The target is a Lon N-terminal domain-containing protein from Vibrionaceae.

Target sequence: MNTYMPLLFQKRHVLPGGRIPLRIAPGPQMEAFKAALREGSNSFGVCMFDQDEHGHNFFQIGTRVTVEDFDISPNNGCLIVTVAGHENFTINHLEQTDEGFFCGDCQFIPPWPETEVRQDQQILAEKLKQMFSKHPELGELHHKKQFDNLSWLCQRWLELLPVPASEKQMLLTAPSCLETYDYLISIMQKTH

Starting minibinder sequence: MTFEELKKELKKIAKEMAEVVLILQRVLKQNGIKRKKKPITKEEVSDKITEYVLKKVEKYLAQ

Modelled complex:
């Protein structure tokens, strides 16, 4: 299924089933956000953006989101929107509007199947529960927590860990969460 | 940049944000999204803009 929608390239990443606060900067991002709200819509694409020593990298896999809440930061006056992630998509064609923001012709990607969490995989759920206990503000974003769904767990960990956007792009091309699970376990074992 | 130029630029940014906040509030309601917070009135948005501008001006004058 394809759709044409405004796209915001962000350093904060959200995946299907996830919820994050996004800061909407003045200028092109604000214009894109205004465009997404036209005619009563509350949906747009959030795409990955990265900066390395060679320059800026813009990636093709993003997430269609809907807005669930907003606030105004008291310290810097920025608009903060809470978004919920729905479908991943690939950008088939990207264009820049006269207002300077991006729109794209996007093709939705099938979701990762729900996957049972085996007993030898429970550490992923247990550590996420511990993270939410220590940082309640992170857990509060999620209305339902699917600790028994490995796909949901993997996506939450990809959002939380400082995983490079290029790595997320490769992992998101897989038809299931299994490669991501192996990736997460390998990096968690290296950090102990 | 002069003080008057800074003040004018900050008011422009605040006005844009206020417009977006009012639109966003309406759209969320139209899409059946319930918020715990009371709807923000035009007066409350105007007050927040004024407070934001004054904060930025105070920072500028303090440097």
């Amino acid at each position: 299924m394809n759709t044409y929608m405004p796209l915001l390239f962000q350093k904060r990443h959200v995946l299907p089933g996830g919820r994050i606060p996004l800061r909407i900067a003045p200028g092109p991002q604000m214009e894109a956000f205004k465009a997404a709200l036209r005619e009563g819509s509350n949906s747009f694409g959030v795409c990955m953006f990265d900066q390395d020593e060679h320059g800026h990298n813009f990636f093709q896999i993003g997430t269609r989101v809907t807005v669930e809440d907003f606030d105004i930061s008291p310290n810097n006056g920025c608009l903060i929107v809470t978004v919920a992630g729905h479908e991943n998509f690939t950008i088939n064609h990207l264009e820049q509007t006269d207002e300077g923001f991006f729109c794209g012709d996007c093709q939705f990607i099938p979701p990762w199947p729900e996957t049972e969490v085996r007993q030898d995989q429970q550490i992923l759920a247990e550590k996420l529960k511990q993270m939410f206990s220590k940082h309640p503000e992170l857990g509060e974003l999620h209305h339902k927590k699917q600790f028994d769904n490995l796909s949901w767990l993997c996506q939450r960990w990809l959002e939380l860990l400082p995983v490079p956007a290029s790595e997320k792009q490769m992992l998101l091309t897989a038809p299931s969460c299994l490669e991501t699970y192996d990736y997460l376990i390998s990096i968690m074992q290296k950090t102990h | 940049m002069t003080f008057e130029e800074l003040k004018k630029e900050l008011k422009k940014i605040a006005k844009e944000m206020a417009e977006v906040v009012l639109i966003l509030q309406r759209v969320l309601k139209q899409n059946g999204i319930k918020r715990k917070k009371k709807p923000i009135t035009k007066e409350e948005v105007s007050d927040k803009i004024t407070e934001y501008v004054l904060k930025k001006v105070e920072k500028y004058l303090a440097q």

All structures and binding effects described here are computed, and none has been measured.

The first variant puts valine in place of the binder's Ala18, alanine in place of Val20 and leucine in place of Ile23, all in its first helix, and predicted binding is improved. Position 18 has no steady target contact with either side chain. The smaller Ala20 keeps the target's Met30 and Lys34 but gives up Phe33. Where Ile23 meets only the target's Leu37, Leu23 also reaches Lys34 and Arg38, whose long aliphatic stems can support a nonpolar side chain. This wider packing may explain the gain, although several hydrogen bonds also shift and no replacement is isolated. All three are carried forward in the running best.

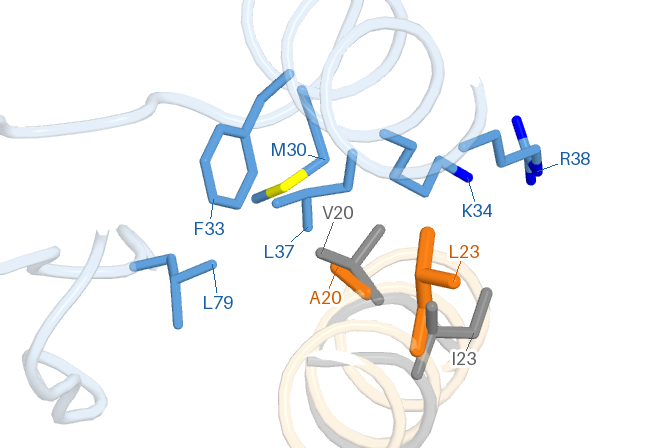
Alanine in place of Val20 and leucine in place of Ile23 near the target's Met30, Phe33, Lys34, Leu37 and Arg38, with old side chains gray, new ones orange and target residues blue. The close-ups each come from a single predicted structure, whose polar contacts are dashed; the text goes by what most predictions agree on, which may be fewer bonds.

With glutamine in place of the binder's Asn31, arginine in place of Ile33 and threonine in place of Tyr52, the next variant falls far behind in the prediction. In the running best, Asn31 hydrogen-bonds to the target's Ser41, Ile33 rests against its Glu68, and Tyr52, in the second helix, covers its loop from Pro74 to Gly77. Threonine probably cannot cover as much of that loop, but the variant has no reliable modelled pose, so the cause remains open. It is discarded.

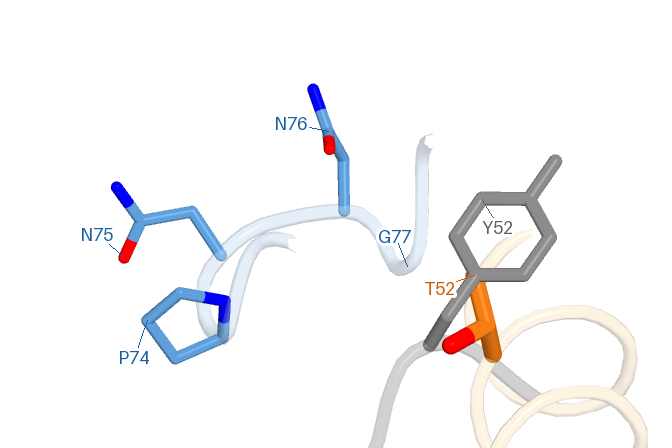
Threonine in place of Tyr52, with the target's Pro74, Asn75, Asn76 and Gly77.

Phenylalanine in place of the binder's Tyr52, on its own, leaves predicted binding essentially unchanged. Both rings lie against the same target residues, Pro74 through Gly77, which suggests that the aromatic surface matters more than the hydroxyl. The running best keeps tyrosine.

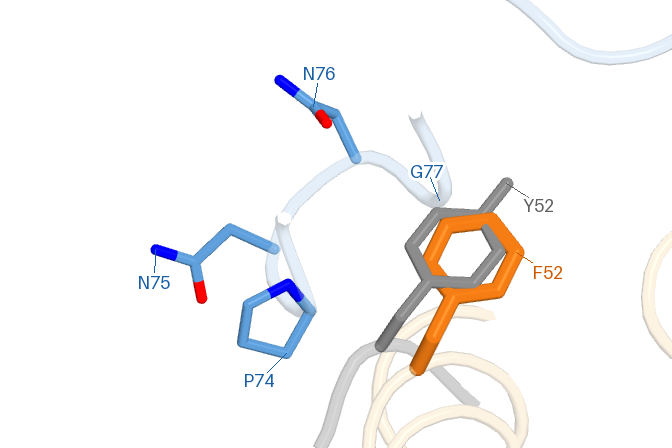
Phenylalanine in place of Tyr52 beside the target's loop from Pro74 to Gly77.

Isoleucine in place of the binder's Leu24, together with valine in place of Leu28, is predicted to destabilize the complex severely. The two leucines sit a helical turn apart on a hydrophobic patch of the target, Leu24 against Phe33, Leu37 and Phe70, and Leu28 against Val67 and Phe70. The replacements remain nonpolar but change shape, and valine has less reach. A poorer fit is plausible, though no dependable pose emerges to show it. Both leucines stay.

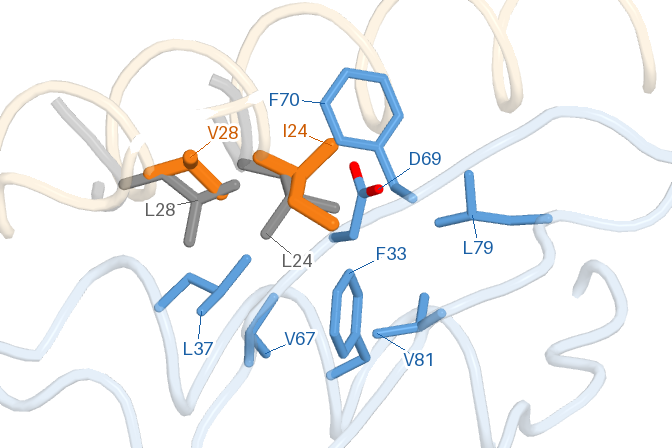
Isoleucine in place of Leu24 and valine in place of Leu28, with target residues including Phe33, Leu37, Val67 and Phe70.

A variant with methionine in place of Ile49, in the binder's second helix, comes out ahead in the prediction. Direct contacts do not explain this, since Ile49 only grazes the target's Ile72 and Met49 has no steady partner. Elsewhere, the binder's Met17 gains contact with the target's Met30, while Leu23 loses Arg38. The flexible methionine may act indirectly, by adjusting how the binder's helices settle together. Met49 joins the running best.

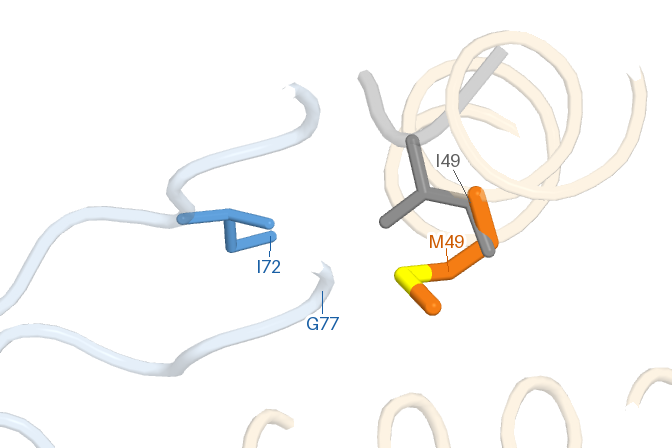
Methionine in place of Ile49, with the target's Ile72 and Gly77.

Predicted binding is reduced with glutamine in place of the binder's Glu19, phenylalanine in place of Glu51 and serine in place of Lys55. Glu19 forms a salt bridge with the target's Lys34, which neutral glutamine turns into a hydrogen bond. Phe51 rests more fully on the target's Pro74, Ser55 loses a marginal contact with Asn75, and the binder's Asn31 no longer bonds to Ser41. The missing charge pair is a likely contributor, though it is not isolated. None of these replacements is kept.

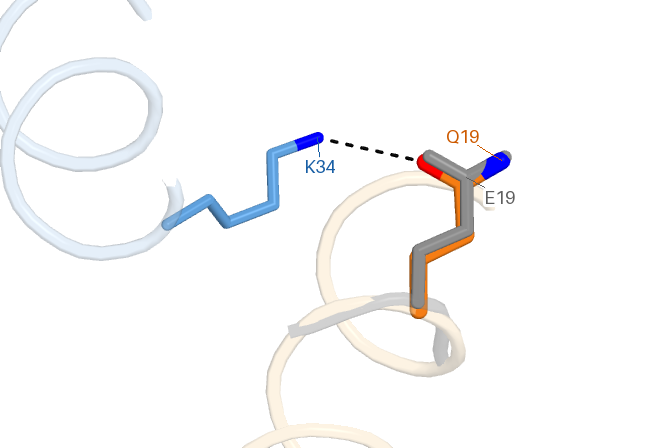
Glutamine in place of Glu19 beside the target's Lys34.

Serine in place of the binder's Glu19, phenylalanine in place of Leu23 and leucine in place of Lys55 together come out behind in the prediction. Again a hydrogen bond replaces the salt bridge to the target's Lys34. Phe23 adds contact with the target's Arg38, and Leu55 with Asn75, but the binder's Leu24 loses Leu37 and Val67, and its Val27 also loses Leu37. The bulky ring may hold the helix away from the hydrophobic patch, adding to the cost of the lost charge. The running best stands.

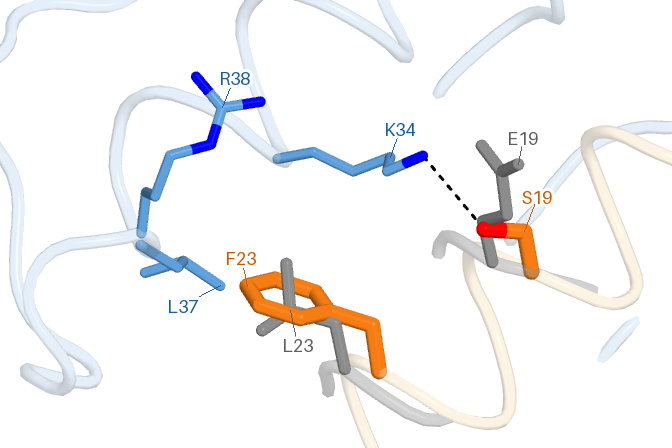
Phenylalanine in place of Leu23 and serine in place of Glu19, with the target's Lys34, Leu37 and Arg38.

Phenylalanine in place of the binder's Leu28 and isoleucine in place of Lys48 make no clear difference to predicted binding. Phe28 keeps the target's Val67 and Phe70 and spreads over the intervening strand residues, Glu68 and Asp69. Ile48 retains contact with the target's Ile72 and adds Pro74. Losses nearby, including that between the binder's Leu24 and the target's Val67, may offset these gains. Position 28 appears to have room for a larger hydrophobic group, but the pair is not adopted.

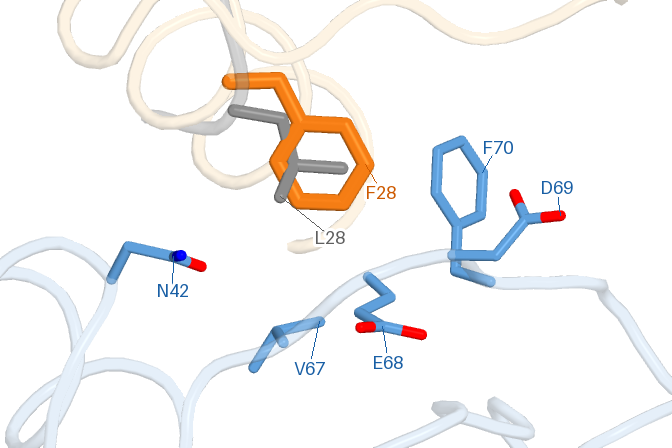
Phenylalanine in place of Leu28, with the target's Asn42 and its strand from Val67 to Phe70.

The next variant has aspartate in place of the binder's Glu16, isoleucine in place of Met17 and aspartate in place of Glu44, and its predicted binding is reduced. Asp16 trades a hydrogen bond to the backbone of the target's Gly27 for a salt bridge with Lys34, and the binder's Lys12 pairs with the target's Glu31. Met17, however, reaches the target's Met30, Ile72, Cys78 and Leu79, whereas the shorter, branched Ile17 meets only Cys78. Position 44 has no steady target contact in either form. Lost packing at position 17 seems the likeliest cause, and the variant is set aside.

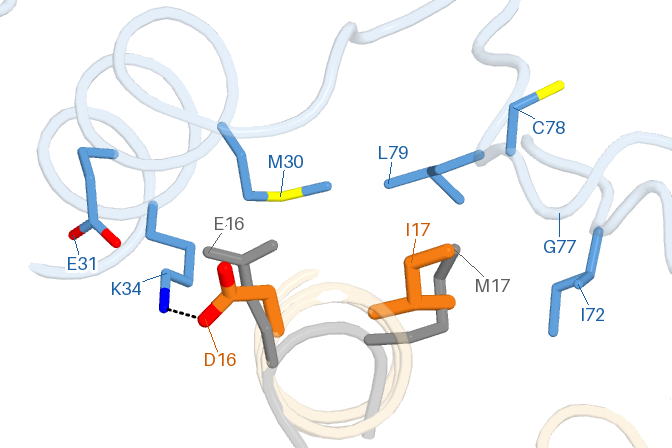
Isoleucine in place of Met17 and aspartate in place of Glu16, with target residues including Met30, Glu31, Lys34, Ile72, Cys78 and Leu79.

Methionine in place of the binder's Leu24 and asparagine in place of Leu28 reduce predicted binding sharply. No reliable pose is found, so new contacts cannot be described. Asparagine would set a polar amide where leucine covers the target's Val67 and Phe70, a poor chemical match. Both variants that shorten residue 28 fare badly, although each also alters residue 24. The running best is retained.

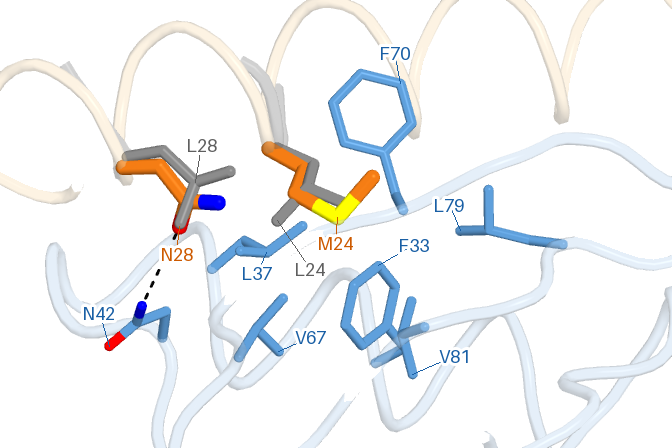
Methionine in place of Leu24 and asparagine in place of Leu28, with target residues including Phe33, Leu37, Val67 and Phe70.

Aspartate in place of the binder's Glu16, now paired with valine in place of Leu24, is predicted to stabilize the complex. Asp16 remains near the like-charged Glu31 of the target, but once more bridges to Lys34, while the binder's Lys12 pairs with Glu31. Val24 gives up the target's Val67 and keeps Phe33, Leu37 and Phe70. The binder's Ala20 gains Phe33 and its Leu23 regains Arg38, so the smaller valine may let the helix sit closer.

Neither replacement can be credited alone. Still, the result points to Ile17 rather than Asp16 as the earlier liability, and to position 28 as the more sensitive of the two leucine sites. This variant becomes the running best.

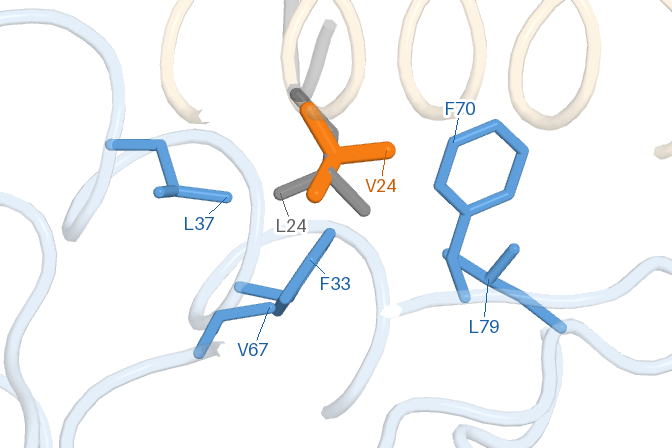
Valine in place of Leu24, with the target's Phe33, Leu37, Val67, Phe70 and Leu79.

Histidine in place of the binder's Asn31, with isoleucine in place of Lys48, comes out far behind in the prediction. In the running best, these positions only brush the target's Asn42 and Ile72, respectively. Neither new side chain has a steady target contact, and the binder's Ala20 loses Phe33. Such small changes do not account for so large a drop, particularly as Ile48 appears in an earlier variant without a net penalty. Both replacements are rejected.

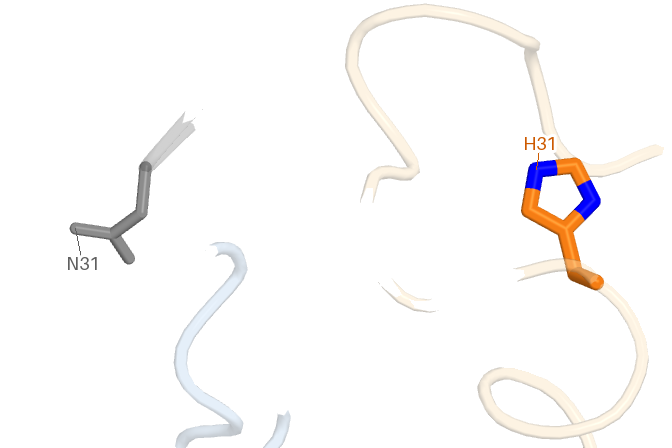
Histidine in place of Asn31, with the previous binder laid onto the new pose and no target residue close enough to draw.

Phenylalanine in place of the binder's Tyr52, tested on the present running best, has no clear effect on predicted binding. The ring keeps the target's Asn76 and Gly77 and adds Asn75. The hydroxyl again seems dispensable, and with nothing gained, tyrosine remains.

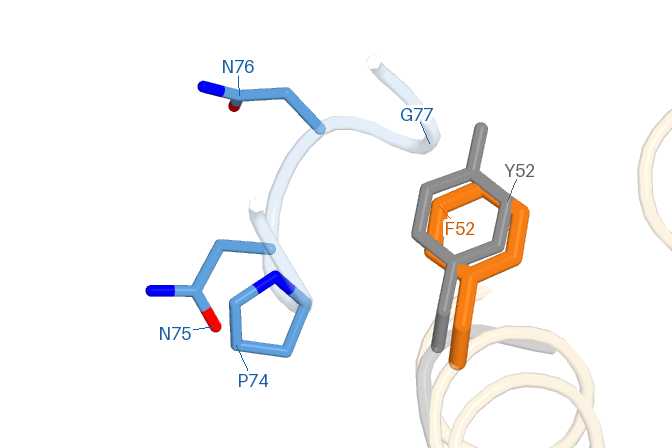
Phenylalanine in place of Tyr52, with the target's Pro74, Asn75, Asn76 and Gly77.

With histidine in place of the binder's Asn31 as the sole replacement, predicted binding is about the same. His31 hydrogen-bonds to the backbone of the target's Gly40 and lies against Asn42, but these contacts at the end of the helix bring no net benefit. Histidine alone therefore does not explain the large loss seen alongside Ile48, which may depend on the combination. Asn31 is kept.

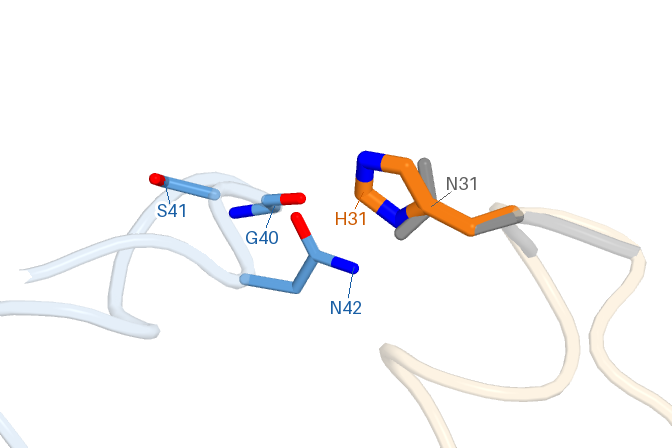
Histidine in place of Asn31 beside the target's Gly40, Ser41 and Asn42.

A variant with leucine in place of the binder's Glu19, asparagine in place of Ile40 and valine in place of Lys48 falls behind in the prediction. Leu19 touches the target's Lys34 but cannot pair with its charge, and the binder's Ala20 loses that lysine too. In the binder's loop, Ile40 rests on the target's Phe70, which the polar Asn40 scarcely reaches. Val48 gains contact with the target's Pro74, apparently too little to offset the lost salt bridge and hydrophobic cover. The variant is not kept.

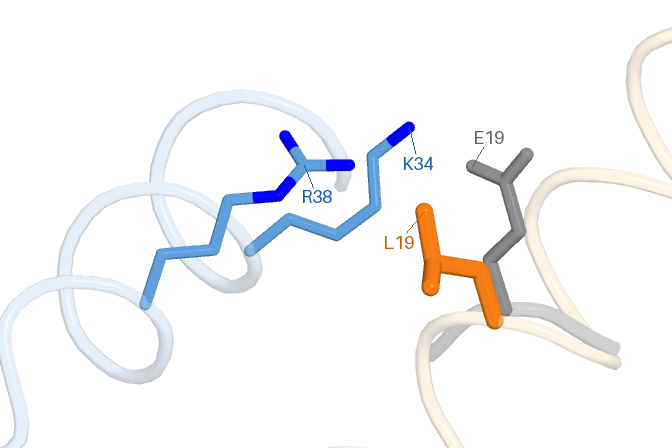
Leucine in place of Glu19, with the target's Lys34 and Arg38.

The best design overall carries Asp16, Val18, Ala20, Leu23, Val24 and Met49. It comes out far ahead of the starting design in the prediction, and its interface is modelled with confidence.

Final sequence: MTFEELKKELKKIAKDMVEAVLLVQRVLKQNGIKRKKKPITKEEVSDKMTEYVLKKVEKYLAQ

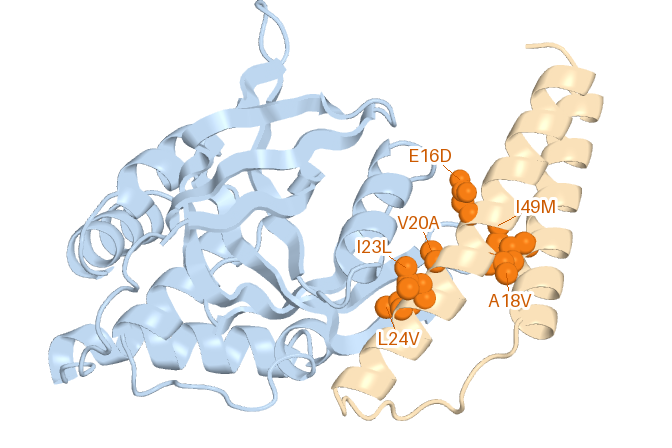
The final complex, with the target pale blue, the binder pale orange and side chains that differ from the start shown as orange spheres.

The predictions favor a binder helix that lays a nonpolar face across the target's Met30, Phe33, Leu37, Val67 and Phe70. Small side chains at binder positions 20 and 24 work well beside leucine at 23, while position 28 appears to need a large hydrophobic group such as leucine or phenylalanine. Methionine suits position 17, against the target's Cys78 and Leu79, and also position 49, where its benefit seems indirect. Either tyrosine or phenylalanine at 52 covers the target's loop around Asn76. The binder's Val21, Gln25, Arg35 and Ile40 surround the target's Phe70, although only Ile40 is varied here.

Around this core, the favored design matches charges, with the binder's Asp16 and Glu19 facing the target's Lys34, and its Lys12, Arg35 and Lys37 facing Glu31, Asp69 and Asp71, respectively. The changes to avoid, inferred from variants with several replacements, are removing the charge at 19, shortening residue 17 or 28, losing the ring at 52, making position 28 or 40 polar, and combining His31 with Ile48.